# A nanobody against an Agromyces Htaa domain-containing protein

The surface covered by this nanobody was a stretch of strands rich in aromatic and aliphatic side chains, bordered by an acidic loop and a short helix. It belonged to an Htaa domain-containing protein from Agromyces, of which the sequence here may be just one domain.

Target: MKLTRIAAGVAAASALLLAMPAPAFASPVQIIPWEDSFTEVHEVGEEFWCPPDVVDFEVTESFEGSGIDRITTQRDGLIRFAGTFQSVTTYSANGKSFVIDSQGNFRDHKIADNGDGTLTIWFKGSVLSTAWLDGVFMFHDSGLVEGADLIDHNGTPTNPDDDEFLGPVEEADVHGRFDTDGRDFCEDIAEFLGE

Starting nanobody: EVQLQASGGGLVQPGGSLRLSCAASGIFFFLFLISWYRQAPGKQREVVATIFYKNYETYQDSVEGRFTISRDMAKNTVYLQMNSLKPEDTAVYFCNARPPFKPRDEYWGQGTQVTVSS

Modelled complex:
Amino acid sequence: MKLTRIAAGVAAASALLLAMPAPAFASPVQIIPWEDSFTEVHEVGEEFWCPPDVVDFEVTESFEGSGIDRITTQRDGLIRFAGTFQSVTTYSANGKSFVIDSQGNFRDHKIADNGDGTLTIWFKGSVLSTAWLDGVFMFHDSGLVEGADLIDHNGTPTNPDDDEFLGPVEEADVHGRFDTDGRDFCEDIAEFLGE
Amino acid sequence: EVQLQASGGGLVQPGGSLRLSCAASGIFFFLFLISWYRQAPGKQREVVATIFYKNYETYQDSVEGRFTISRDMAKNTVYLQMNSLKPEDTAVYFCNARPPFKPRDEYWGQGTQVTVSS
């Protein structure tokens, strides 16, 4: 099915490759820093937000994130993606702040052309997300993941823009501590940020 | 890169149940904010349920208590269990993924039709 366009949208890193000067400035690893920020106010009863009988006060959400995308071109022309990231999301109300601080990395650590129109991509990554209430540690999620995906390259093995995901080759191996297991976000907002 | 495959739609009688699946490629699926959206004919697309990280879940008021979103980390799959279905739940259902570190980047799966026939 046609998910390739969406994956190609993620290839914003690939668009930067097209902007690079001729080979004298090219590198087998392209390094693309990024950053983003925004602030939103969530009104009581707002659609796509917590129910008003759970959170009956206005909440300000602010976000700051940054990272580095890395694109490695192998000698056979196959492209591996990697990156690091960090972000802070702050929910504020009633003079209190609930902060989720996240950081991690991901990489395609191996890619192989299977010779039948498909690629296998082995991936690894990790994340630490820590929750703070007014600077006091509350809980965290910490995870490591690895696995492998089967990809239809649609006749273009060196162009990831039209790749299609065919399914996992291996179930993902996930380890970690997940303190958010069993928690409800809106109940936490109400408890932490309520008067 | 994240690619999504949604499935599990169908025709069901009022009061029945369906389970939608959204399988994802790539490494950060358990980190991503995963949402189910739906769009009825002539209406705007609306969010139905969202799962953050592993188990932070939110629901549209009209489905709370009837729908359950869940995640299988090993299969990189998010489910929407839809119980006590009503004709008003008839819509095309879409899954959406957003990385928590870059939440304005969105990935969409193809839609799957849910029809609740009275």
């Amino acid at each position: 099915m046609k998910l390739t366009r969406i994956a190609a949208g993620v290839a914003a890193a690939s668009a930067l490759l097209l902007a690079m000067p001729a080979p004298a400035f090219a590198s087998p690893v392209q390094i693309i820093p990024w950053e983003d920020s925004f602030t939103e106010v969530h009104e009581v009863g707002e659609e796509f937000w917590c129910p008003p009988d759970v959170v009956d006060f206005e909440v300000t959400e602010s976000f700051e994130g940054s990272g580095i995308d890395r694109i490695t071109t192998q000698r056979d022309g196959l492209i591996r993606f990697a990156g690091t990231f960090q972000s802070v999301t702050t929910y504020s109300a009633n003079g209190k702040s609930f902060v989720i601080d996240s950081q991690g990395n991901f990489r395609d650590h191996k890619i192989a052309d299977n010779g039948d129109g498909t690629l296998t991509i082995w991936f690894k990554g990790s994340v630490l997300s820590t929750a703070w209430l007014d600077g006091v540690f509350m809980f965290h999620d910490s995870g490591l993941v690895e696995g492998a995906d089967l990809i239809d390259h649609n006749g273009t093995p060196t162009n990831p823009d039209d790749d299609e995901f065919l399914g996992p080759v291996e179930e993902a191996d996930v380890h970690g501590r997940f303190d958010t297991d069993g928690r409800d976000f809106c109940e936490d907002i109400a408890e932490f940020l309520g008067e | 890169e994240v690619q999504l495959q949604a499935s599990g739609g169908g025709l069901v009688q009022p009061g029945g149940s369906l389970r939608l699946s959204c399988a994802a490629s790539g490494i950060f699926f358990f980190l991503f904010l995963i949402s189910w959206y739906r769009q009825a004919p002539g209406k705007q697309r609306e969010v139905v349920a969202t799962i953050f990280y592993k188990n932070y879940e939110t629901y549209q008021d009209s489905v709370e208590g009837r729908f359950t979103i869940s995640r299988d980390m090993a299969k990189n799959t998010v489910y929407l269990q839809m119980n006590s279905l009503k004709p008003e739940d008839t819509a095309v259902y879409f899954c959406n993924a957003r990385p928590p570190f870059k939440p304005r980047d969105e990935y969409w799966g193809q839609g799957t039709q849910v029809t609740v026939s009275s």

Residues are numbered sequentially along each chain, not by an antibody scheme. Every structure and outcome was computed, and none was measured in an assay. Each variant was made by swapping binder residues in the running best, initially the starting nanobody, and was compared with it.

## CDR1 and CDR3 on the strands

The first variant combined Ile27His, Phe30Trp and Lys102Phe. Ile27 had lain against target Phe106, Phe123, Gly125 and Val145, Phe30 against target Val127, Gly143, Val145 and Phe178, and Lys102 against target Trp34. It ranked far worse and had no reliable placement on the target. Added polarity or bulk on the hydrophobic strands may have been responsible, but the swaps could not be separated.

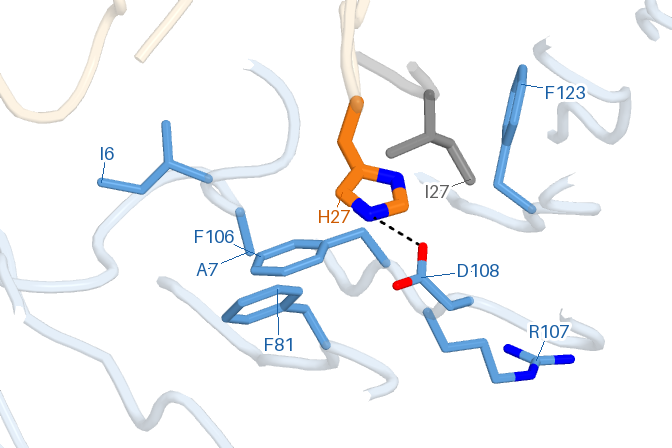
Ile27His near target Phe106 and Phe123, with the old side chain gray, the new one orange and target residues blue. Here and below, any dashes link polar atoms that lie close in one sampled model; a bond that most other predictions lack is treated as absent in the text.

Lys102Asn alone shortened the side chain resting on target Trp34. This was predicted to destabilize the complex greatly, and no dependable pose emerged. Lysine's long carbon chain can lie along an aromatic ring, which asparagine is probably too short and polar to imitate.

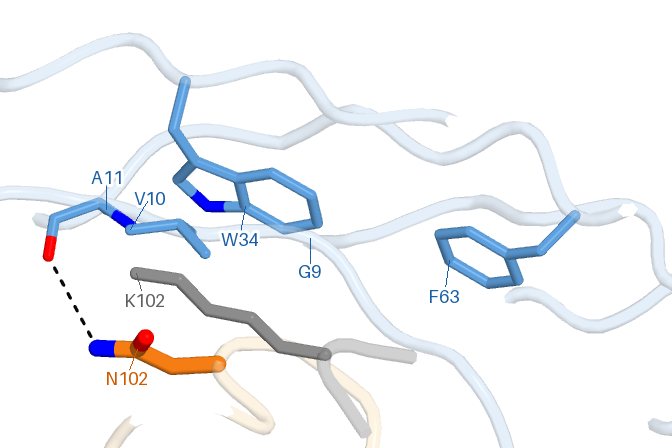
Lys102Asn with target Trp34 and Phe63.

Pro103Lys replaced a proline that sat against target Phe38 and Phe63. The variant was a far poorer predicted binder, with an uncertain pose. Proline offers a compact nonpolar ring and restricts the backbone, and lysine may have given up both advantages.

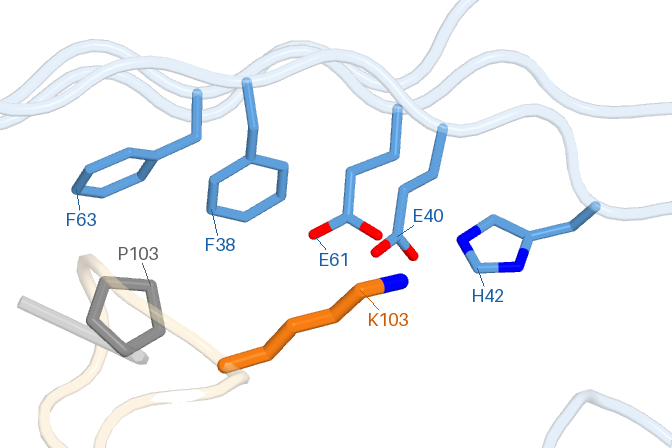
Pro103Lys laid onto the earlier pose, near target Phe38, Glu61 and Phe63.

Phe28His changed a ring that contacted target Phe85, Asn105 and Phe106. It was expected to hurt badly, and the binder could not be placed with confidence. The smaller, more polar imidazole probably suited these aromatic neighbours less well.

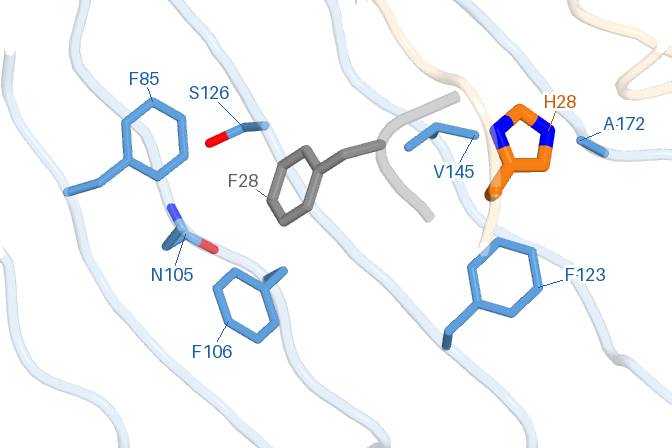
Phe28His laid onto the earlier pose, among target Phe85, Asn105 and Phe106.

## CDR2 and the acidic loop

Phe28Met, Phe52Leu and Tyr56Lys came together. Phe28 had its place by target Phe85 and Phe106, and Phe52 touched target Phe185. Tyr56 lay against target Phe139, Thr180 and Arg183 through Phe185, and hydrogen-bonded to target Asp188. The variant ranked far worse, with no trustworthy pose. Every swap removed an aromatic ring from the interface, so lost packing was a plausible shared cause.

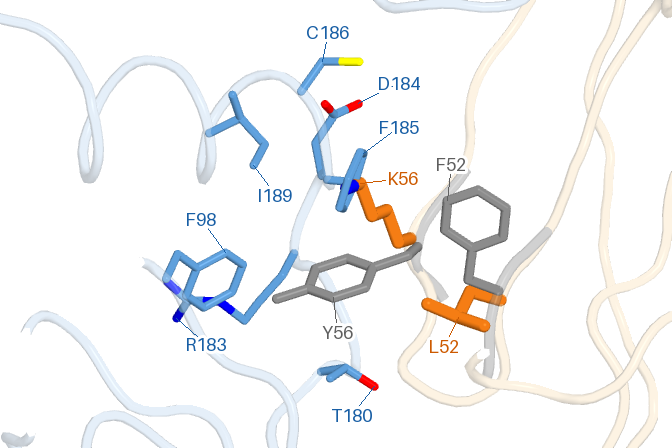
Tyr56Lys and Phe52Leu laid onto the earlier pose, near target Arg183, Asp184 and Phe185.

Another variant joined Phe28Gly and Tyr56His, at those same sites, with Arg104Gly. Arg104 had formed a salt bridge with target Asp36 and leaned on target Phe38. The set was predicted to destabilize the complex severely, and its pose was unresolved. Glycine could replace neither ring nor charge, and histidine lacks tyrosine's reach, though no single loss could be blamed.

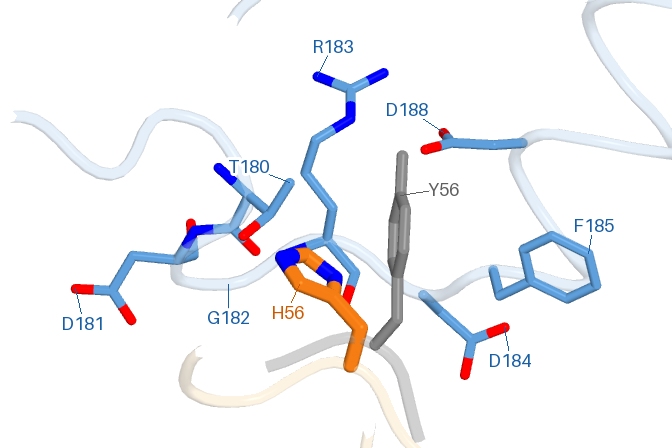
Tyr56His laid onto the earlier pose, near target Thr180, Phe185 and Asp188.

Phe30Ile, Phe52Thr and Asn55Gly trimmed side chains in CDR1 and CDR2. Phe30 had covered the patch around target Val127 and Val145, Phe52 had met target Phe185, and Asn55 had hydrogen-bonded to target Asp181. The result was a much poorer predicted binder without a convincing pose. Smaller residues may have left both regions underfilled.

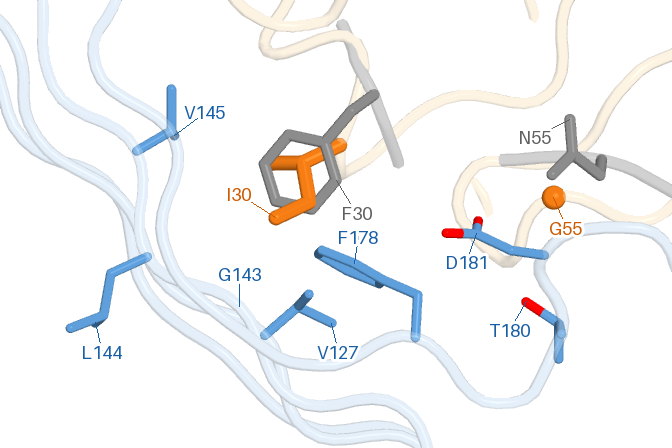
Phe30Ile and Asn55Gly with target Val127, Val145, Phe178 and Asp181.

## The central strands and the base of CDR3

Leu31Phe, Thr58Asn and Pro100Ile were tried as a set. Leu31 had touched target Phe85 and Val127, Thr58 had touched target Phe185, and Pro100 had only grazed target Phe63 and Ser87. The variant ranked better and became the running best, carrying all three swaps forward.

In a shifted pose, Phe31 spread over target Phe106, Gly125, Val127 and Val145. Asn58 had no stable contact, and Ile100 still only brushed the target. Binder Phe28 gained target Phe123 and Asp149, while binder Ile27 left target Phe106. A flat ring may fill the space over a strand glycine better than leucine, but its contribution was not isolated.

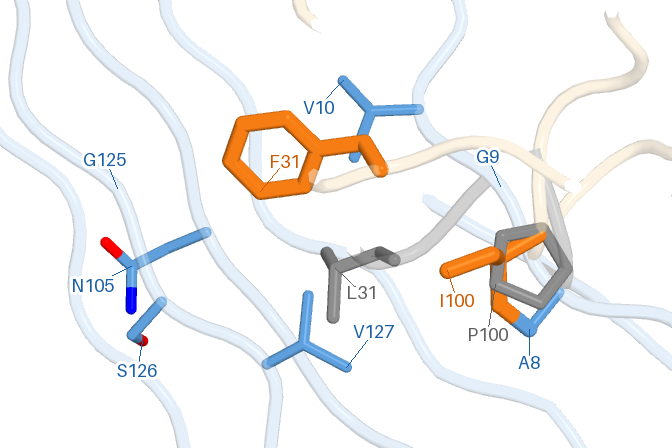
Leu31Phe and Pro100Ile with target Gly125, Ser126 and Val127.

Arg98Leu changed a CDR3 residue with no lasting target contact. The swap was expected to hurt greatly. Leu98 made no contact either, but the pose moved, and binder Phe28 lost target Phe123 and Asp149. Arginine may have supported the binder's loops from within, an indirect role that the contacts could not establish.

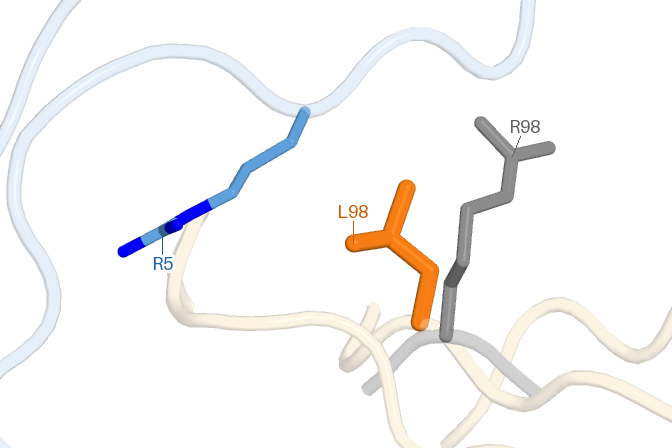
Arg98Leu with target Arg5.

## The tip of CDR3

Lys54Ser, Pro103Lys and Asp105Leu were combined. Lys54 had rested on target Phe178, Pro103 on target Phe38 and Phe63, and Asp105 on nothing consistently. This variant ranked far worse. Ser54 kept the contact with Phe178 and hydrogen-bonded to target Asp141, while Leu105 stayed clear. Lys103 kept proline's aromatic partners and added a salt bridge to target Glu61 and hydrogen bonds to target Thr89 and Tyr91. These gains did not explain the result, although losing proline's rigidity would fit both variants containing Pro103Lys.

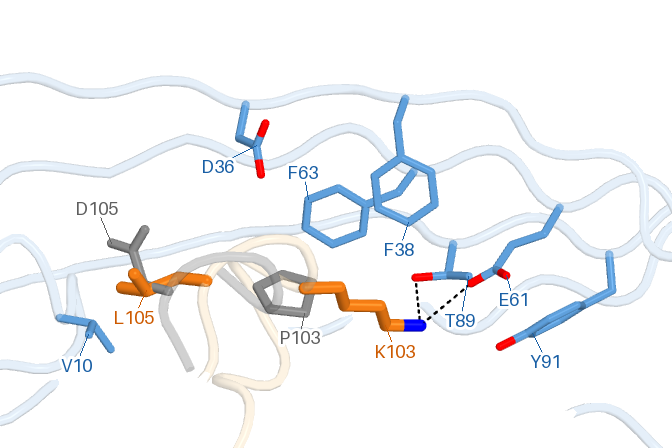
Pro103Lys and Asp105Leu with target Phe38, Glu61, Phe63, Thr89 and Tyr91.

Lys102Asn was tried on the new running best, where the lysine lay against target Trp34 and Asp36. It again gave a far poorer predicted binder. Asn102 lost Trp34 and only skimmed target Asp36 and Phe63. Both tests of this swap suggested that lysine's length, and perhaps its charge, mattered here.

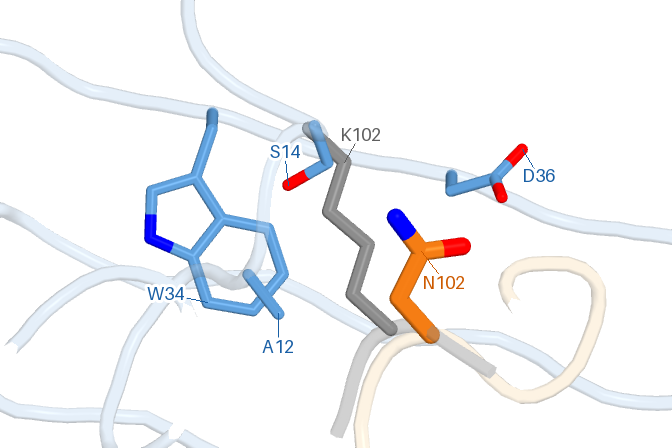
Lys102Asn with target Trp34 and Asp36.

## The inner edges of CDR1 and CDR3

Phe32Ile replaced a ring with no persistent target contact. It was predicted to destabilize the complex strongly. Ile32 also stayed off the target, but the pose shifted, separating binder Phe30 from target Ser126 and binder Phe31 from target Gly125. Phenylalanine may have braced CDR1 so that its neighbours lay flat on the strands.

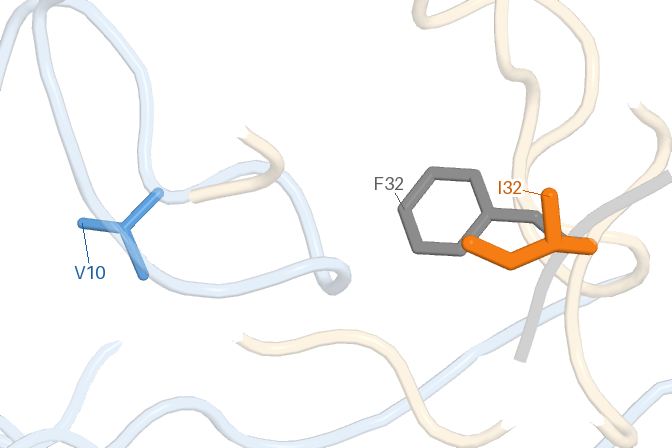
Phe32Ile with target Val10.

Ile100Gly removed a side chain that lightly touched target Phe63 and Ser87. The variant ranked worse. Gly100 retained only a faint contact with Phe63, and the binder moved, giving up the contacts that Phe28 and Phe30 had gained in the running best. A flexible glycine probably held the loops less firmly, although this did not show that isoleucine was better than the original proline.

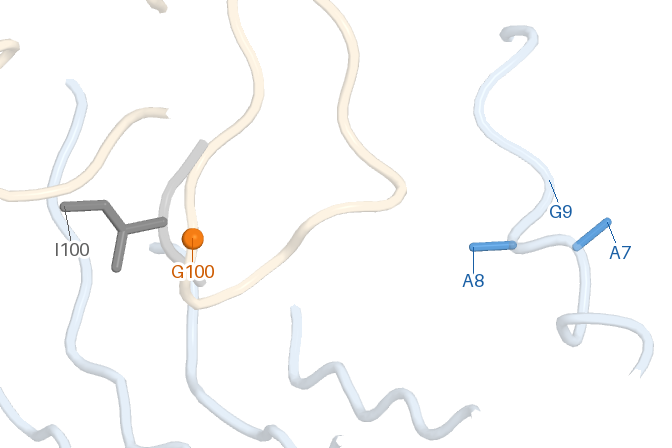
Ile100Gly with target Ala7, Ala8 and Gly9.

Phe32Tyr, Phe101Arg and Arg104Lys were made together. Phe32 had no regular partner, whereas Phe101 covered target Phe85, Gln86, Ser102 through Gly104, and Val127. Arg104 paired with target Asp36 and hydrogen-bonded to the backbone of target Ser37. The combination was expected to hurt severely and yielded no credible pose. Placing a charge on the uncharged patch beneath Phe101 was one likely cost, though the other swaps may have contributed.

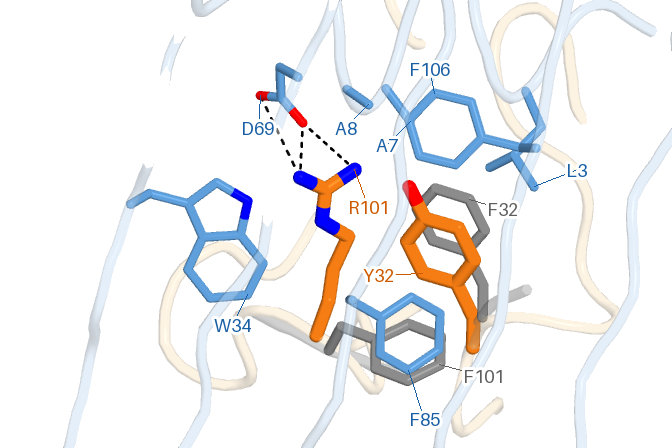
Phe101Arg and Phe32Tyr with target Ala7, Trp34, Phe85 and Phe106.

Leu33His altered a residue that did not steadily touch the target. The variant was a better predicted binder and became the running best. His33 made no steady contact either, and the only gain was binder Tyr56 reaching target Phe98. The benefit was presumably indirect, perhaps through the arrangement of neighbouring loops.

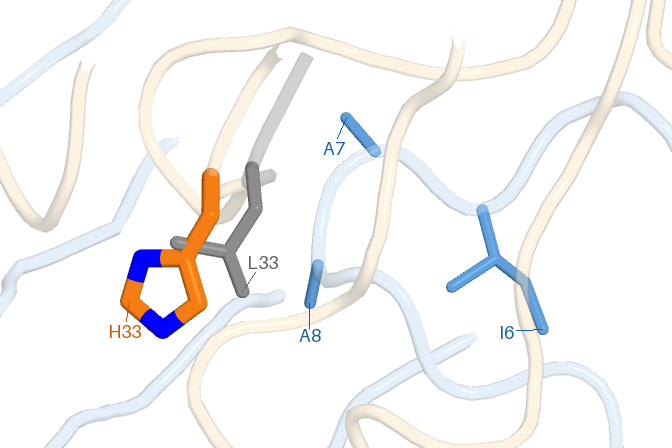
Leu33His with target Ile6, Ala7 and Ala8.

## From CDR1 across to the acidic loop

Gly26Leu, Phe32Tyr and Tyr56Lys formed one variant. Gly26 had grazed target Arg5 and Phe165, and Phe32 now rested on target Gly9. Tyr56 spanned target Phe98, Phe139 and the loop and helix around Phe185, with its hydrogen bond to target Asp188. The variant ranked far worse. It adopted a different pose, in which Leu26 and Tyr32 had no stable partners and Lys56 touched only target Cys186. Despite the nearby acids, a positive charge seemed a poor substitute for tyrosine's ring and hydroxyl, though Tyr56Lys was never tested alone.

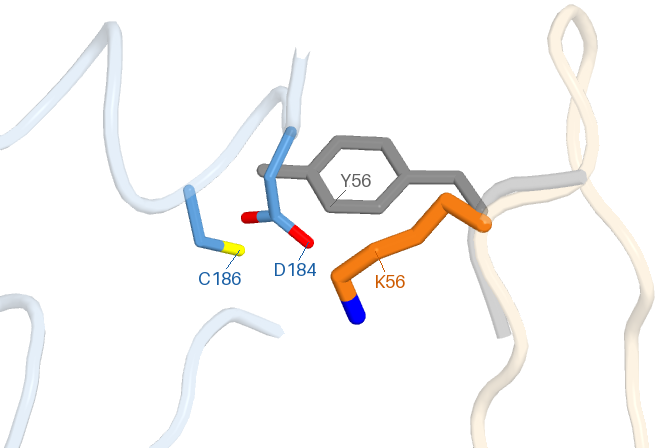
Tyr56Lys near target Asp184 and Cys186, with the old binder laid onto the new pose.

Phe31Leu, Asn55Leu and Tyr107Phe spanned all three loops. Phe31 had covered target Ala7, Phe106, Gly125, Val127 and Val145. Asn55 had hydrogen-bonded to target Asp181 and, through its backbone, to target Thr180, while Tyr107 had no settled contact. The set was predicted to destabilize the complex greatly. In a shifted pose, Leu31 reached only target Phe85 and Phe106, and Phe107 brushed target Leu3. Leu55 kept the backbone bond but lost the one to Asp181. Reduced strand coverage and the missing polar bond may both have counted.

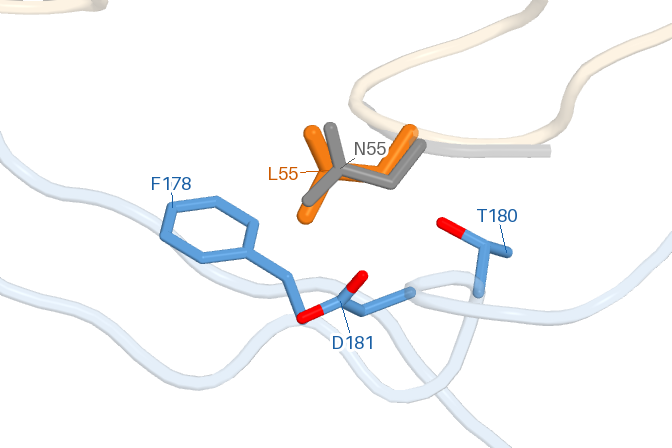
Asn55Leu with target Phe178, Thr180 and Asp181.

## The whole interface

The overall best design carried Leu31Phe, Leu33His, Thr58Asn and Pro100Ile. It ranked far better than the start, and its interface was predicted with confidence.

Best design: EVQLQASGGGLVQPGGSLRLSCAASGIFFFFFHISWYRQAPGKQREVVATIFYKNYENYQDSVEGRFTISRDMAKNTVYLQMNSLKPEDTAVYFCNARPIFKPRDEYWGQGTQVTVSS

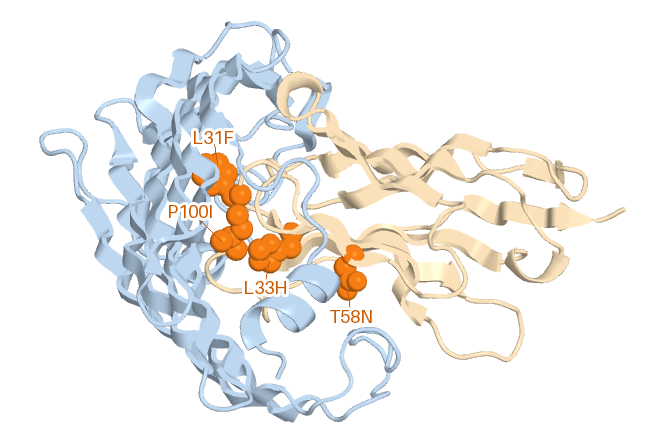
The whole final complex, with the target pale blue, the binder pale orange and side chains that differ from the start shown as orange spheres.

On the target's hydrophobic strands, the predictions favored phenylalanines at binder positions 28, 30, 31 and 101, covering the surface around target Phe85, Phe106, Phe123, Val127 and Val145. At the acidic edge they favored binder Tyr56 beside target Phe185 and Asp188, and binder Asn55 bonded to target Asp181. Near target Trp34, Asp36 and Phe38, they favored a CDR3 tip with the long, basic Lys102 and Arg104 flanking a rigid Pro103. Support was most direct for Phe28, Lys102 and Pro103, which were each swapped alone, while the others changed only in combinations.

Binder residues with little direct contact also mattered, with the predictions favoring Phe32, His33, Arg98 and Ile100 over the replacements or predecessors tested singly. They disfavored variants that shrank the interface rings or made them polar, put glycine at the base of CDR3, or traded a ring or proline for lysine, even next to acidic target residues.